The target is an SRPBCC family protein from Actinomycetes.

Target sequence: MNGADAPTVLRLDEFLAHPPARVWQALTDPRLLARWFMPGDFRLTVGHRYTMTGMAMPGTGFSGTVQAEVLAFEPERMLRLGWRDADPASPAAADWTITWTLEPEGRGTRLFLTHEGFDPGSELQRRARPLLPRGRRRPLTDRLPARP

Starting minibinder: DFEDLFSDEDSKELKEQYENFKKKFEKIVDDDDDDDDYDDKISLLQLAFMISYIEAARYFLKEFLKNPDGGGNAFKEFMKKMQEIFDETLKKLK

The predicted pose of the binder on its target:
């Protein structure tokens, strides 16, 4: 990691013209999650393990089933999830961490998506790194409060 | 026509994400310098698929918040299109 200079964390951001409370509701209400993402038994409780079932995608390495865990949350500010394809042969069987971070911006929300768990020692994952989308405004650590 | 598979209300961000996904796959295929990379290229395609799926989730959320009545259909259509591109790309490797 330290000697590679390649980022081991994907960070993306997007402005949403909705208050943090509404964005938070969409991220944490299982009835809403089922409408925009994947059906599953989400509950906002640290340590809750659950399964999300999407459409099986033959050959893609996505089994159609994700094993997830709520790792941490801070209401209307941060939701951290463990994410793993249920198939141990999947390229996504590594324990990925997906963090949603919400920051108020005007009357809306700046939403950050952070994807961690890339293995810098894996040649496969290093070769995949340049395929990551460009779009983040700056690294997440630069978004921490620096102002008084 | 695959551009017609998204509703008129689907955001152009989802269409752009779909096109970026296609470009990622094409880049993996066009990087054919190595003679023993068939299995590696399949693994790269699978990883790119999963990464693109996760990245697109922010746009699924954005589209849902814009039009909650239509959000679920956009997700399913995007996933079907991603599968089609994956299958076509895999054929090009053979």
């Amino acid at each position: 990691m330290n000697g590679a200079d390649a980022p081991t964390v994907l960070r993306l951001d997007e402005f949403l013209a909705h208050p943090p409370a509404r964005v938070w509701q969409a991220l944490t209400d299982p009835r809403l999650l089922a409408r925009w993402f994947m059906p599953g038994d989400f509950r906002l409780t640290v340590g809750h393990r659950y399964t999300m079932t999407g459409m099986a995608m033959p050959g893609t390495g996505f089994s159609g089933t994700v094993q997830a865990e709520v790792l941490a949350f801070e209401p209307e500010r941060m939701l951290r999830l463990g994410w793993r394809d249920a198939d141990p042969a999947s390229p996504a069987a590594a324990d990925w961490t997906i963090t949603w971070t919400l920051e108020p911006e005007g009357r809306g929300t700046r939403l950050f998506l952070t994807h961690e768990g890339f293995d810098p020692g894996s040649e496969l994952q290093r070769r995949a790194r340049p395929l990551l989308p460009r779009g983040r405004r700056r690294p997440l650590t630069d978004r921490l409060p620096a102002r008084p | 026509d695959f551009e017609d598979l998204f509703s008129d209300e689907d955001s152009k961000e989802l269409k752009e994400q779909y096109e970026n996904f296609k470009k990622k796959f094409e880049k993996i295929v066009d990087d054919d310098d190595d003679d023993d990379d068939y299995d590696d290229k399949i693994s790269l395609l699978q990883l790119a698929f999963m990464i693109s799926y996760i990245e697109a989730a922010r746009y699924f959320l954005k589209e849902f918040l814009k039009n909650p009545d239509g959000g679920g259909n956009a997700f399913k259509e995007f996933m079907k299109k991603m599968q089609e591109i994956f299958d076509e790309t895999l054929k090009k490797l053979k």

All structures and changes in binding described here are computational predictions, and none has been checked by measurement.

## Trial 1: binder positions 47, 60 and 64

Leu47→Arg/Phe60→Tyr/Phe64→Glu is predicted to be strongly deleterious. In the binder's second helix, Leu47 nestles among the target's Pro91, Trp96, Gln125 and Ala128. Arginine hydrogen-bonds to Gln125 but brings a charge into largely nonpolar surroundings. Binder Glu64 forms a salt bridge with target Arg35 while giving up the phenylalanine's contacts with Ala26 and Leu32. Position 60 only grazes the target either way. The new polar bonds probably fail to repay the lost hydrophobic packing.

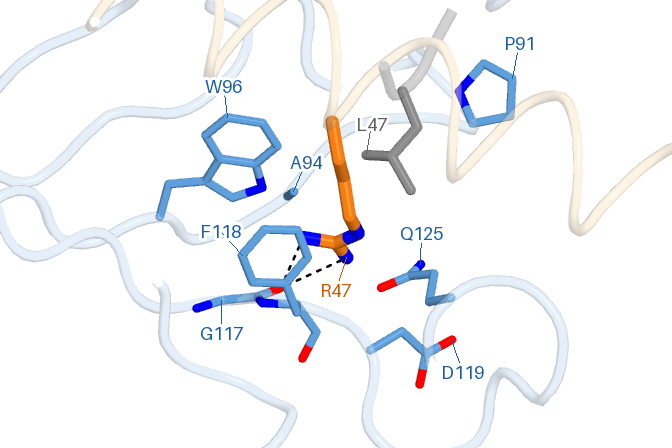
Leu47→Arg, with the old side chain in gray, the new one in orange, and target residues including Pro91, Trp96 and Gln125 in blue. These views use one predicted model apiece and draw its polar contacts as dashes; some don't hold up in repeat predictions, and the text doesn't count them.

## Trial 2: binder positions 53 and 87

Tyr53→Lys/Asp87→Leu, also made on the starting design, is predicted to be highly deleterious. Lysine still reaches the target's Met38, but offers it a flexible, charged chain in place of an aromatic ring, probably a poorer partner for methionine. In the binder's third helix, position 87 loses its faint contact with target Pro58, and the binder as a whole shifts.

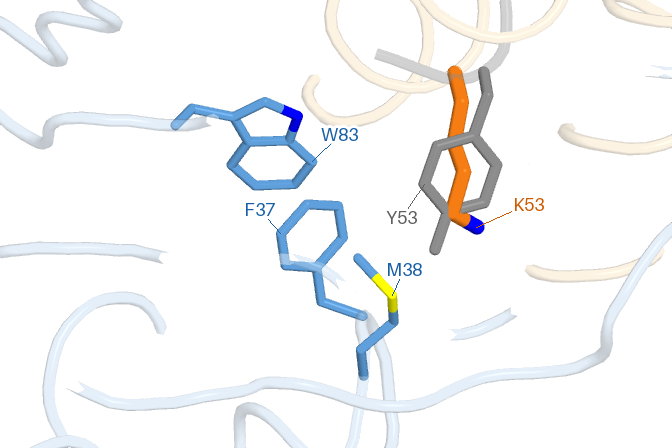
Tyr53→Lys beside the target's Phe37, Met38 and Trp83.

## Trial 3: binder positions 54, 61 and 69

The prediction for Ile54→Arg/Leu61→Phe/Asp69→Leu is strongly deleterious. Binder Ile54 normally rests against the target's Trp83, Trp96 and Ile98, and Leu61 against its Leu27 and Trp36, while the loop residue Asp69 is peripheral. The variant cannot be placed reliably on the target, so its contacts are unknown. A buried charge at 54 and crowding at 61 are both plausible causes.

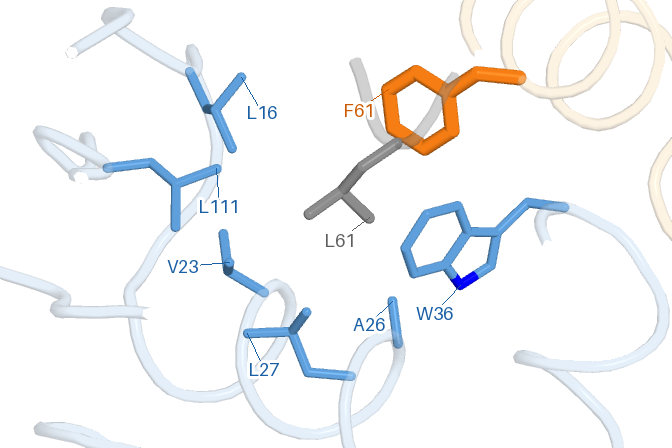
Leu61→Phe, with the variant laid onto the earlier design's pose, near target Leu16, Leu27 and Trp36.

## Trial 4: binder positions 47, 48 and 62

Leu47→Thr/Ala48→Val/Lys62→Gln is predicted to be deleterious. The shorter threonine loses leucine's hold on the patch around target Trp96, and Val48 finds no lasting partner. Binder Gln62 still touches target Leu16 but, being uncharged, cannot keep lysine's salt bridge to Glu14. The binder moves, perhaps because its second helix is loosened toward both ends.

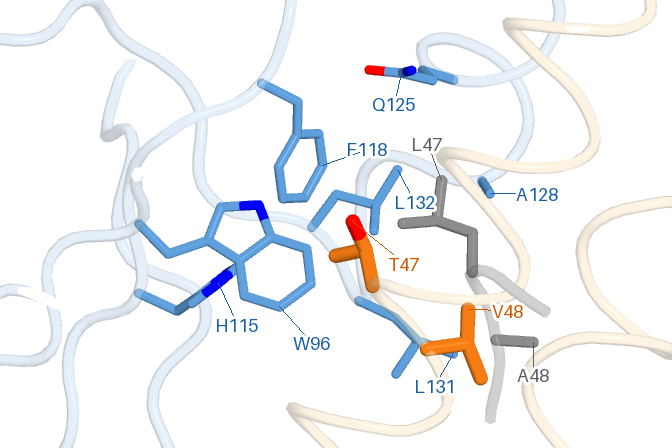
Leu47→Thr/Ala48→Val near the target's Trp96, Gln125, Ala128 and Leu131.

## Trial 5: binder positions 46, 58 and 83

Gln46→Tyr/Arg58→Gln/Gln83→Lys is predicted to be beneficial and becomes the best design so far. Binder Gln46 lies along the target loop around Thr60, whereas tyrosine reaches the target's Phe62 and hydrogen-bonds to its Asp85. Gln58 trades a salt bridge with target Glu14 for a hydrogen bond to the backbone of target Leu111. Lys83 leaves the target's Met57 and Pro58 for its Met55. The new aromatic pairing may help, though no replacement can be credited alone.

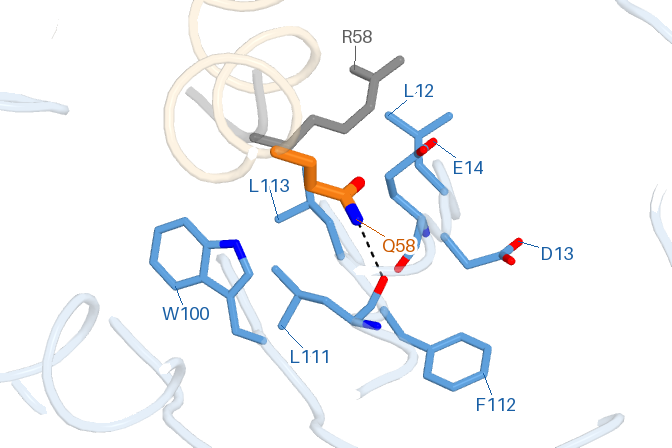
Arg58→Gln among the target's Glu14, Trp100, Leu111 and Leu113.

## Trial 6: binder positions 48, 58 and 75

Adding Ala48→Val/Gln58→Pro/Phe75→Asn is predicted to be beneficial, and all three are carried forward. Valine closes the gap to target Ala128. Proline often strains a helix, but here its nonpolar ring fits against the target's Trp100 and Leu113. In the binder's third helix, Asn75 replaces aromatic packing against target Trp36 and Phe37 with hydrogen bonds to their backbone, while still touching Trp36. These gains apparently outweigh losing the bond between binder Tyr46 and target Asp85.

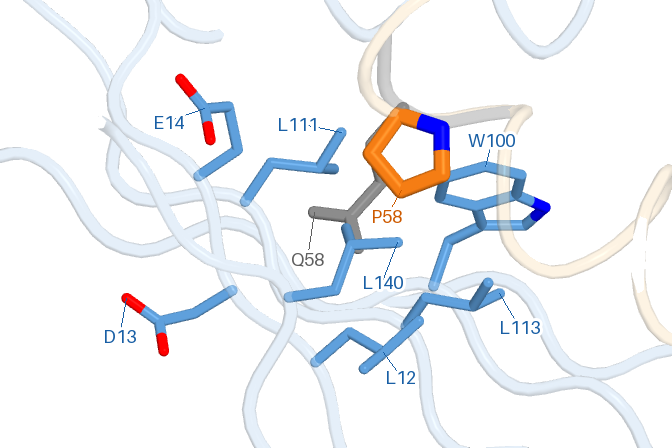
Gln58→Pro with the target's Glu14, Trp100 and Leu113.

## Trial 7: binder positions 46 and 59

Against the new best design so far, Tyr46→Phe/Tyr59→Asp is predicted to be strongly deleterious. Phenylalanine preserves the contact with target Phe62, which makes position 59 the likelier cause. There, a tyrosine leaning on target Glu14 becomes an aspartate, setting one negative charge beside another, and the binder settles into a different position.

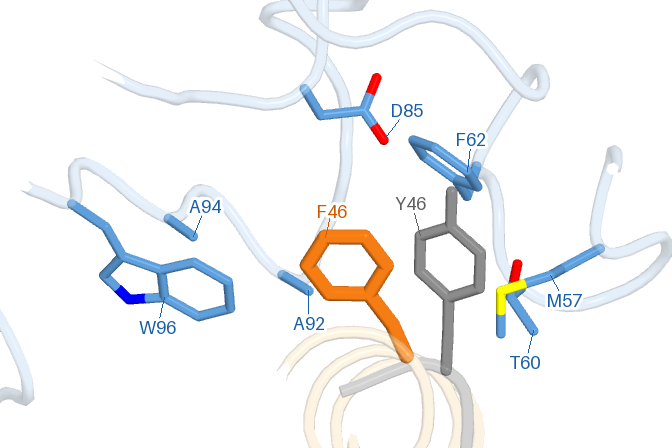
Tyr46→Phe near target Met57, Phe62, Asp85 and Ala92.

## Trial 8: binder positions 9, 53 and 62

A large deleterious effect is predicted for Glu9→Leu/Tyr53→Met/Lys62→Phe. Methionine stays against the target's Phe37 and Met38 but lacks tyrosine's hydrogen bond to the Phe37 backbone. Similarly, binder Phe62 remains beside target Glu14 and Leu16 without lysine's salt bridge. Position 9 has no stable partner before or after. The binder shifts, suggesting that nonpolar contact is no substitute for these polar anchors.

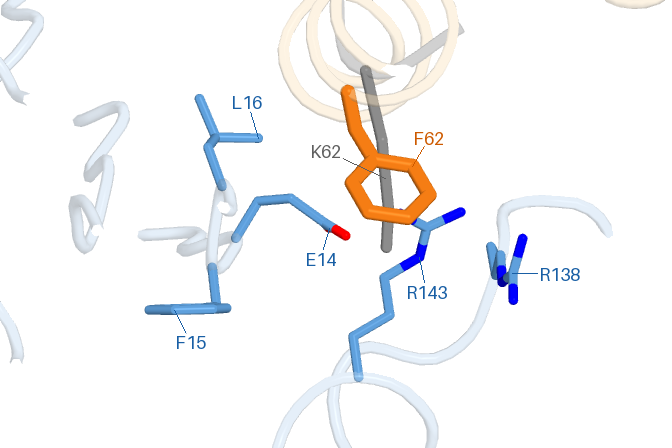
Lys62→Phe beside the target's Glu14, Leu16 and Arg138.

## Trial 9: binder positions 43 and 55

Ser43→Ala/Glu55→Gln is predicted to be neutral and is not kept. Alanine touches target Pro91 just as serine does. Glutamine retains the contact with target Leu12 while letting go of Leu10 and Pro130. Neither the hydroxyl at 43 nor the charge at 55 seems essential, which fits their nonpolar neighbors.

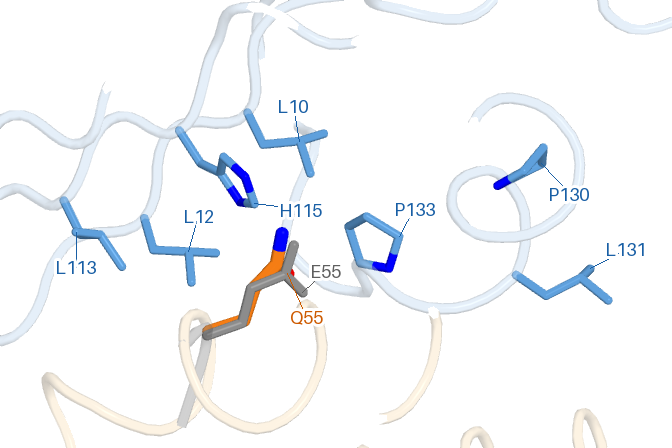
Glu55→Gln near target Leu10, Leu12 and Pro130.

## Trial 10: binder positions 20, 40 and 42

Asn20→Asp/Asp40→Glu/Ile42→Arg is predicted to be highly deleterious. Glu40 gains a salt bridge to target Arg127, but binder Asp36 loses its own bridge to that arginine, so the pairing merely changes hands. Arg42 meets target Gly59 instead of Thr60, and Asp20 loses touch with target Leu131. The binder is displaced, possibly because packing is surrendered for little electrostatic gain.

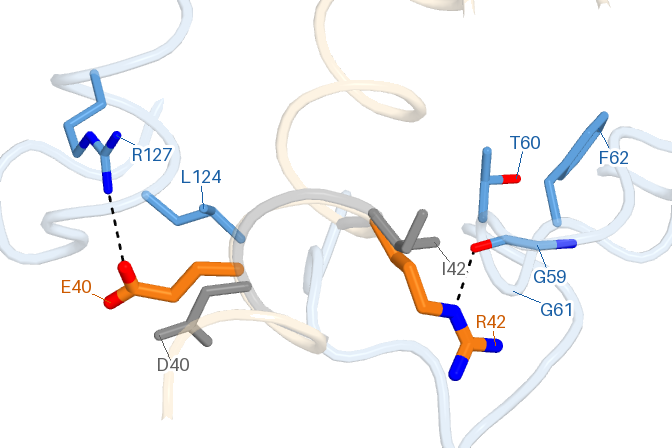
Asp40→Glu/Ile42→Arg with the target's Gly59, Thr60, Leu124 and Arg127.

## Trial 11: binder positions 13, 52 and 57

For Glu13→Gln/Ser52→Gln/Ala57→Tyr, the predicted effect is deleterious. Locally the changes look reasonable: Gln13 removes a negative charge near target Glu14 and hydrogen-bonds to target Arg138, while Gln52 makes no lasting contact. Tyr57 adds target Trp83 to alanine's partners, Phe37 and Trp100. Farther along, however, binder Val48 and Ile51 both part from target Ala128, so the bulky tyrosine may disturb how the helix sits.

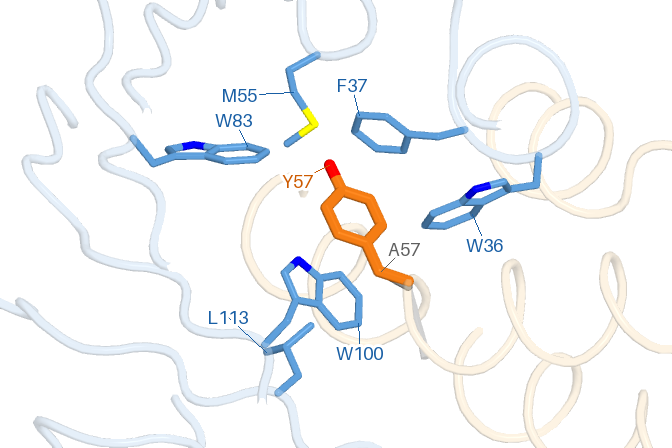
Ala57→Tyr among target Phe37, Trp83 and Trp100.

## Trial 12: binder positions 24, 58 and 61

Lys24→Asp/Pro58→Ser/Leu61→Trp is predicted to be strongly deleterious, and no dependable bound arrangement emerges. In the best design so far, Lys24 hydrogen-bonds to the backbone of target Arg129, Pro58 meets target Trp100 and Leu113, and Leu61 fits between target Leu16, Leu27 and Trp36. Any of these could suffer, but as in trial 3, an aromatic ring may be too large for leucine's place.

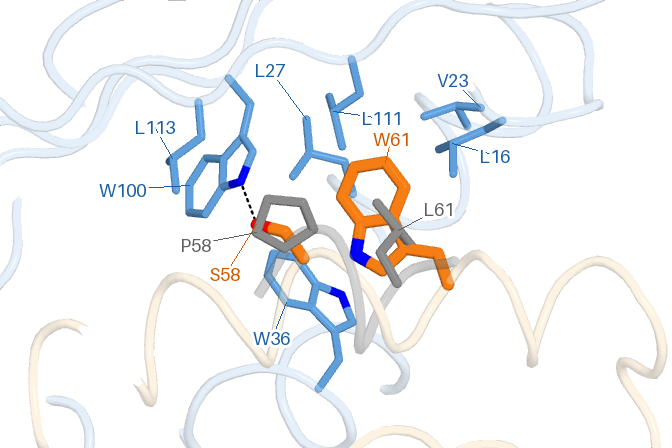
Pro58→Ser/Leu61→Trp with the target's Leu16, Leu27, Trp36, Trp100 and Leu113.

## Trial 13: binder positions 57, 76 and 83

Ala57→Leu/Lys76→Trp/Lys83→Trp comes out neutral in the prediction, leaving the best design so far unchanged. Leucine keeps alanine's partners and adds target Trp36, so position 57 appears to have some room. On the third helix, Trp76 reaches target Met55, and Trp83 spreads over target Met55, Met57 and Pro58. Losses elsewhere, including binder Phe49's contact with Met55, may cancel the extra packing.

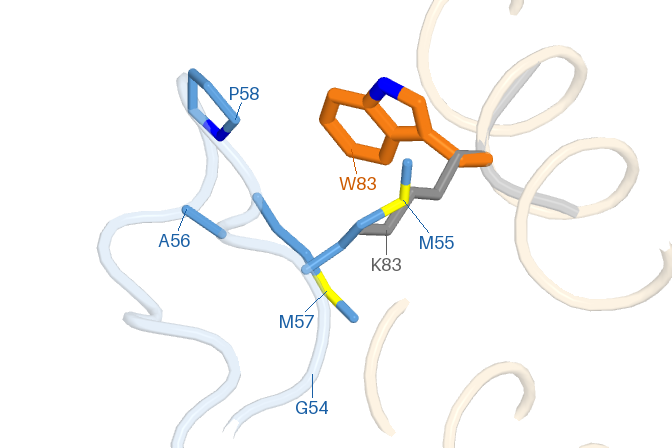
Lys83→Trp beside target Met55, Met57 and Pro58.

## Trial 14: binder positions 61 and 65

Leu61→Phe/Leu65→Tyr is predicted to be highly deleterious, again leaving the binder's placement uncertain. Both leucines lie toward the end of the second helix, Leu61 in the hollow beside target Leu27 and Leu65 against target His18 and Arg22. Both replacements offer plenty of nonpolar surface, so the trouble probably lies in the size and flat shape of their rings.

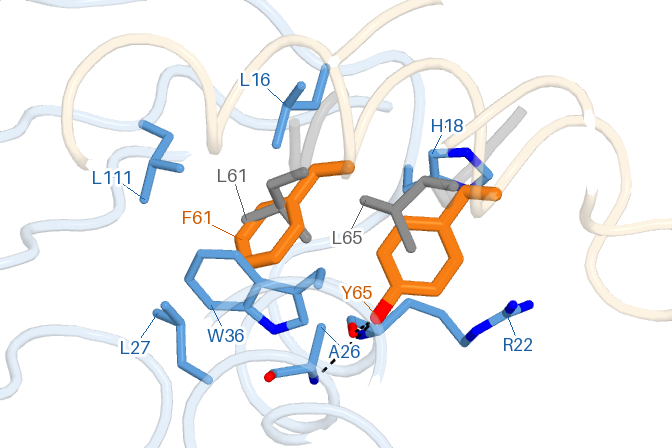
Leu61→Phe/Leu65→Tyr near the target's His18, Arg22, Leu27 and Trp36.

## Trial 15: binder positions 12, 21 and 47

A deleterious outcome is predicted for Lys12→Glu/Phe21→Met/Leu47→Phe. In the binder's first helix, position 12 stays unengaged and Met21 picks up target Met55. Phe47 touches the same target residues as leucine, including Trp96, Leu124 and Ala128, yet the binder shifts and its Ile51 separates from Ala128. The larger ring may force that adjustment, though the contacts do not settle the cause.

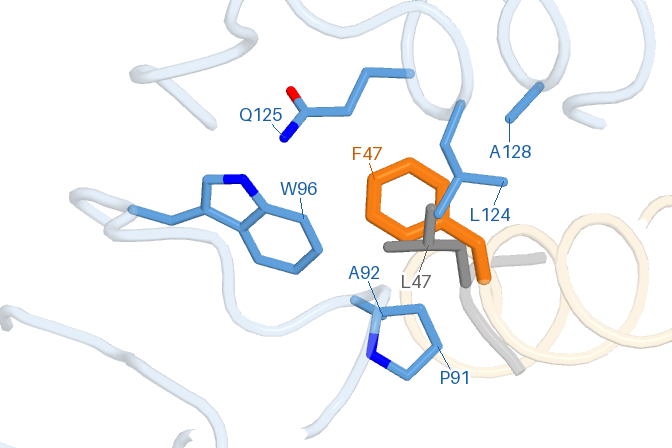
Leu47→Phe among target Trp96, Leu124, Gln125 and Ala128.

## Trial 16: binder positions 5 and 72

Leu5→Ile/Gly72→Glu is predicted to be beneficial, and both replacements join the best design so far. Each lies in a binder loop. Gly72 only brushes the target's Arg35 and Trp36, and neither new side chain makes a persistent contact, so the interface does not explain this gain.

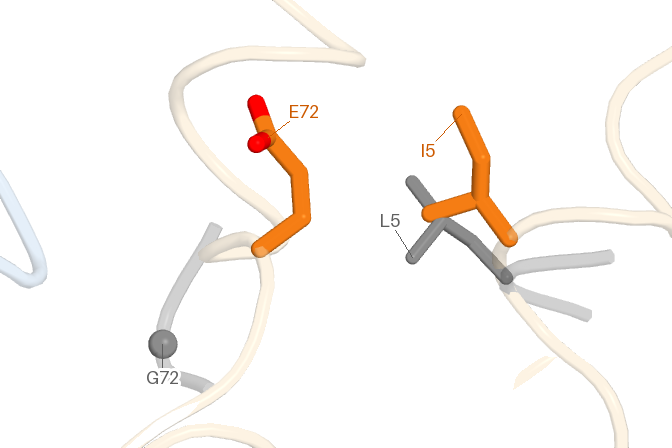
Leu5→Ile/Gly72→Glu, with the old binder laid onto the new pose and no target residue close enough to draw.

## Trial 17: binder positions 46, 47 and 61

Tyr46→Ile/Leu47→Phe/Leu61→Trp is predicted to be strongly deleterious. Isoleucine removes a tyrosine that now hydrogen-bonds to the backbone of target Met55 and lies against target Met57 and Phe62. The other replacements enlarge the leucines facing target Trp96 and Trp36. No trustworthy complex results, as with every aromatic residue tried at 61, which again suggests crowding there.

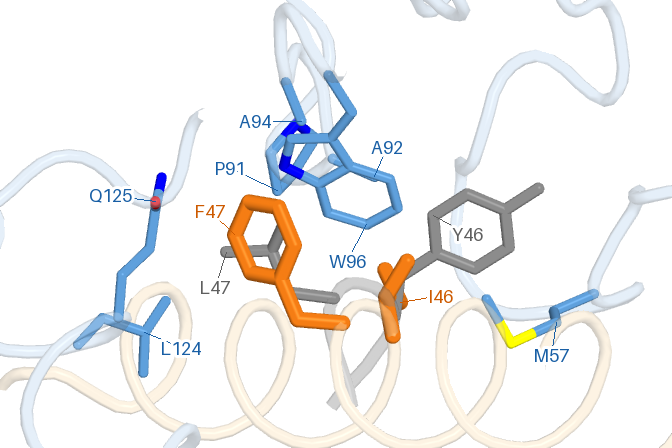
Tyr46→Ile/Leu47→Phe near the target's Met57, Trp96, Leu124 and Gln125.

## Trial 18: binder positions 24, 58 and 73

Lys24→Ser/Pro58→Arg/Asn73→Lys is predicted to be neutral and is not adopted. Arginine regains its salt bridge to target Glu14 at the cost of proline's contacts with target Trp100 and Leu113, possibly an even trade. Ser24 hydrogen-bonds to the backbone of target Leu131, which lysine only skims, and the loop residue Lys73 finds no regular partner.

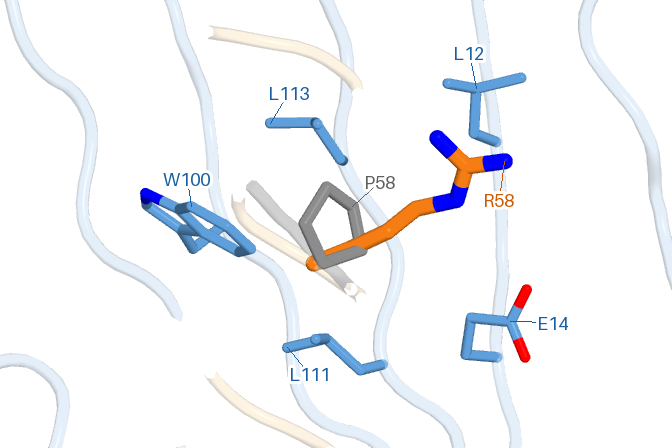
Pro58→Arg with target Leu12, Glu14, Trp100 and Leu113.

## The final design

The best design overall comes from trial 16 and is predicted to be a large improvement on the start. It carries Leu5→Ile/Gln46→Tyr/Ala48→Val/Arg58→Pro/Gly72→Glu/Phe75→Asn/Gln83→Lys.

Final sequence: DFEDIFSDEDSKELKEQYENFKKKFEKIVDDDDDDDDYDDKISLLYLVFMISYIEAAPYFLKEFLKNPDGGENANKEFMKKMKEIFDETLKKLK

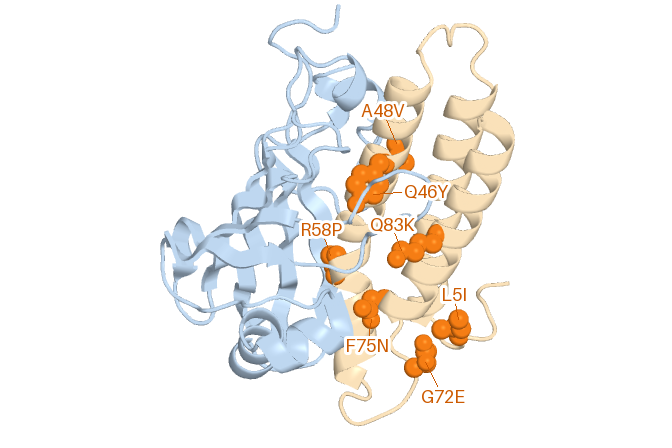
The whole final complex, with the target in pale blue, the binder in pale orange, and side chains that differ from the start as orange spheres.

## What this target wants from a binder

The predictions favor a helix that lays well-fitted hydrophobic side chains along the target's aromatic-rich surface. The binder's Leu47, Met50, Ile51 and Ile54 gather around target Trp96, its Ala57 and Pro58 meet target Trp100, and its Leu61 and Phe64 flank target Trp36. Leucine is the favored choice at 47 and 61, while 57 appears to accept alanine or leucine, and 58 proline or arginine.

Around that core, the favored side chains have specific polar partners. Binder Tyr46 and Tyr53 combine ring packing with hydrogen bonds to the target backbone, Asn75 and Lys83 also bond to that backbone, and Lys62 pairs with target Glu14.

Because replacements were always made in groups, rules for single positions remain inferences. The clearest warning is against aromatic rings at binder position 61. The predictions also disfavor charges at 47, 53, 54 or 64, an acidic residue at 59 beside target Glu14, and giving up the hydrogen bond at 53 or the salt bridge at 62.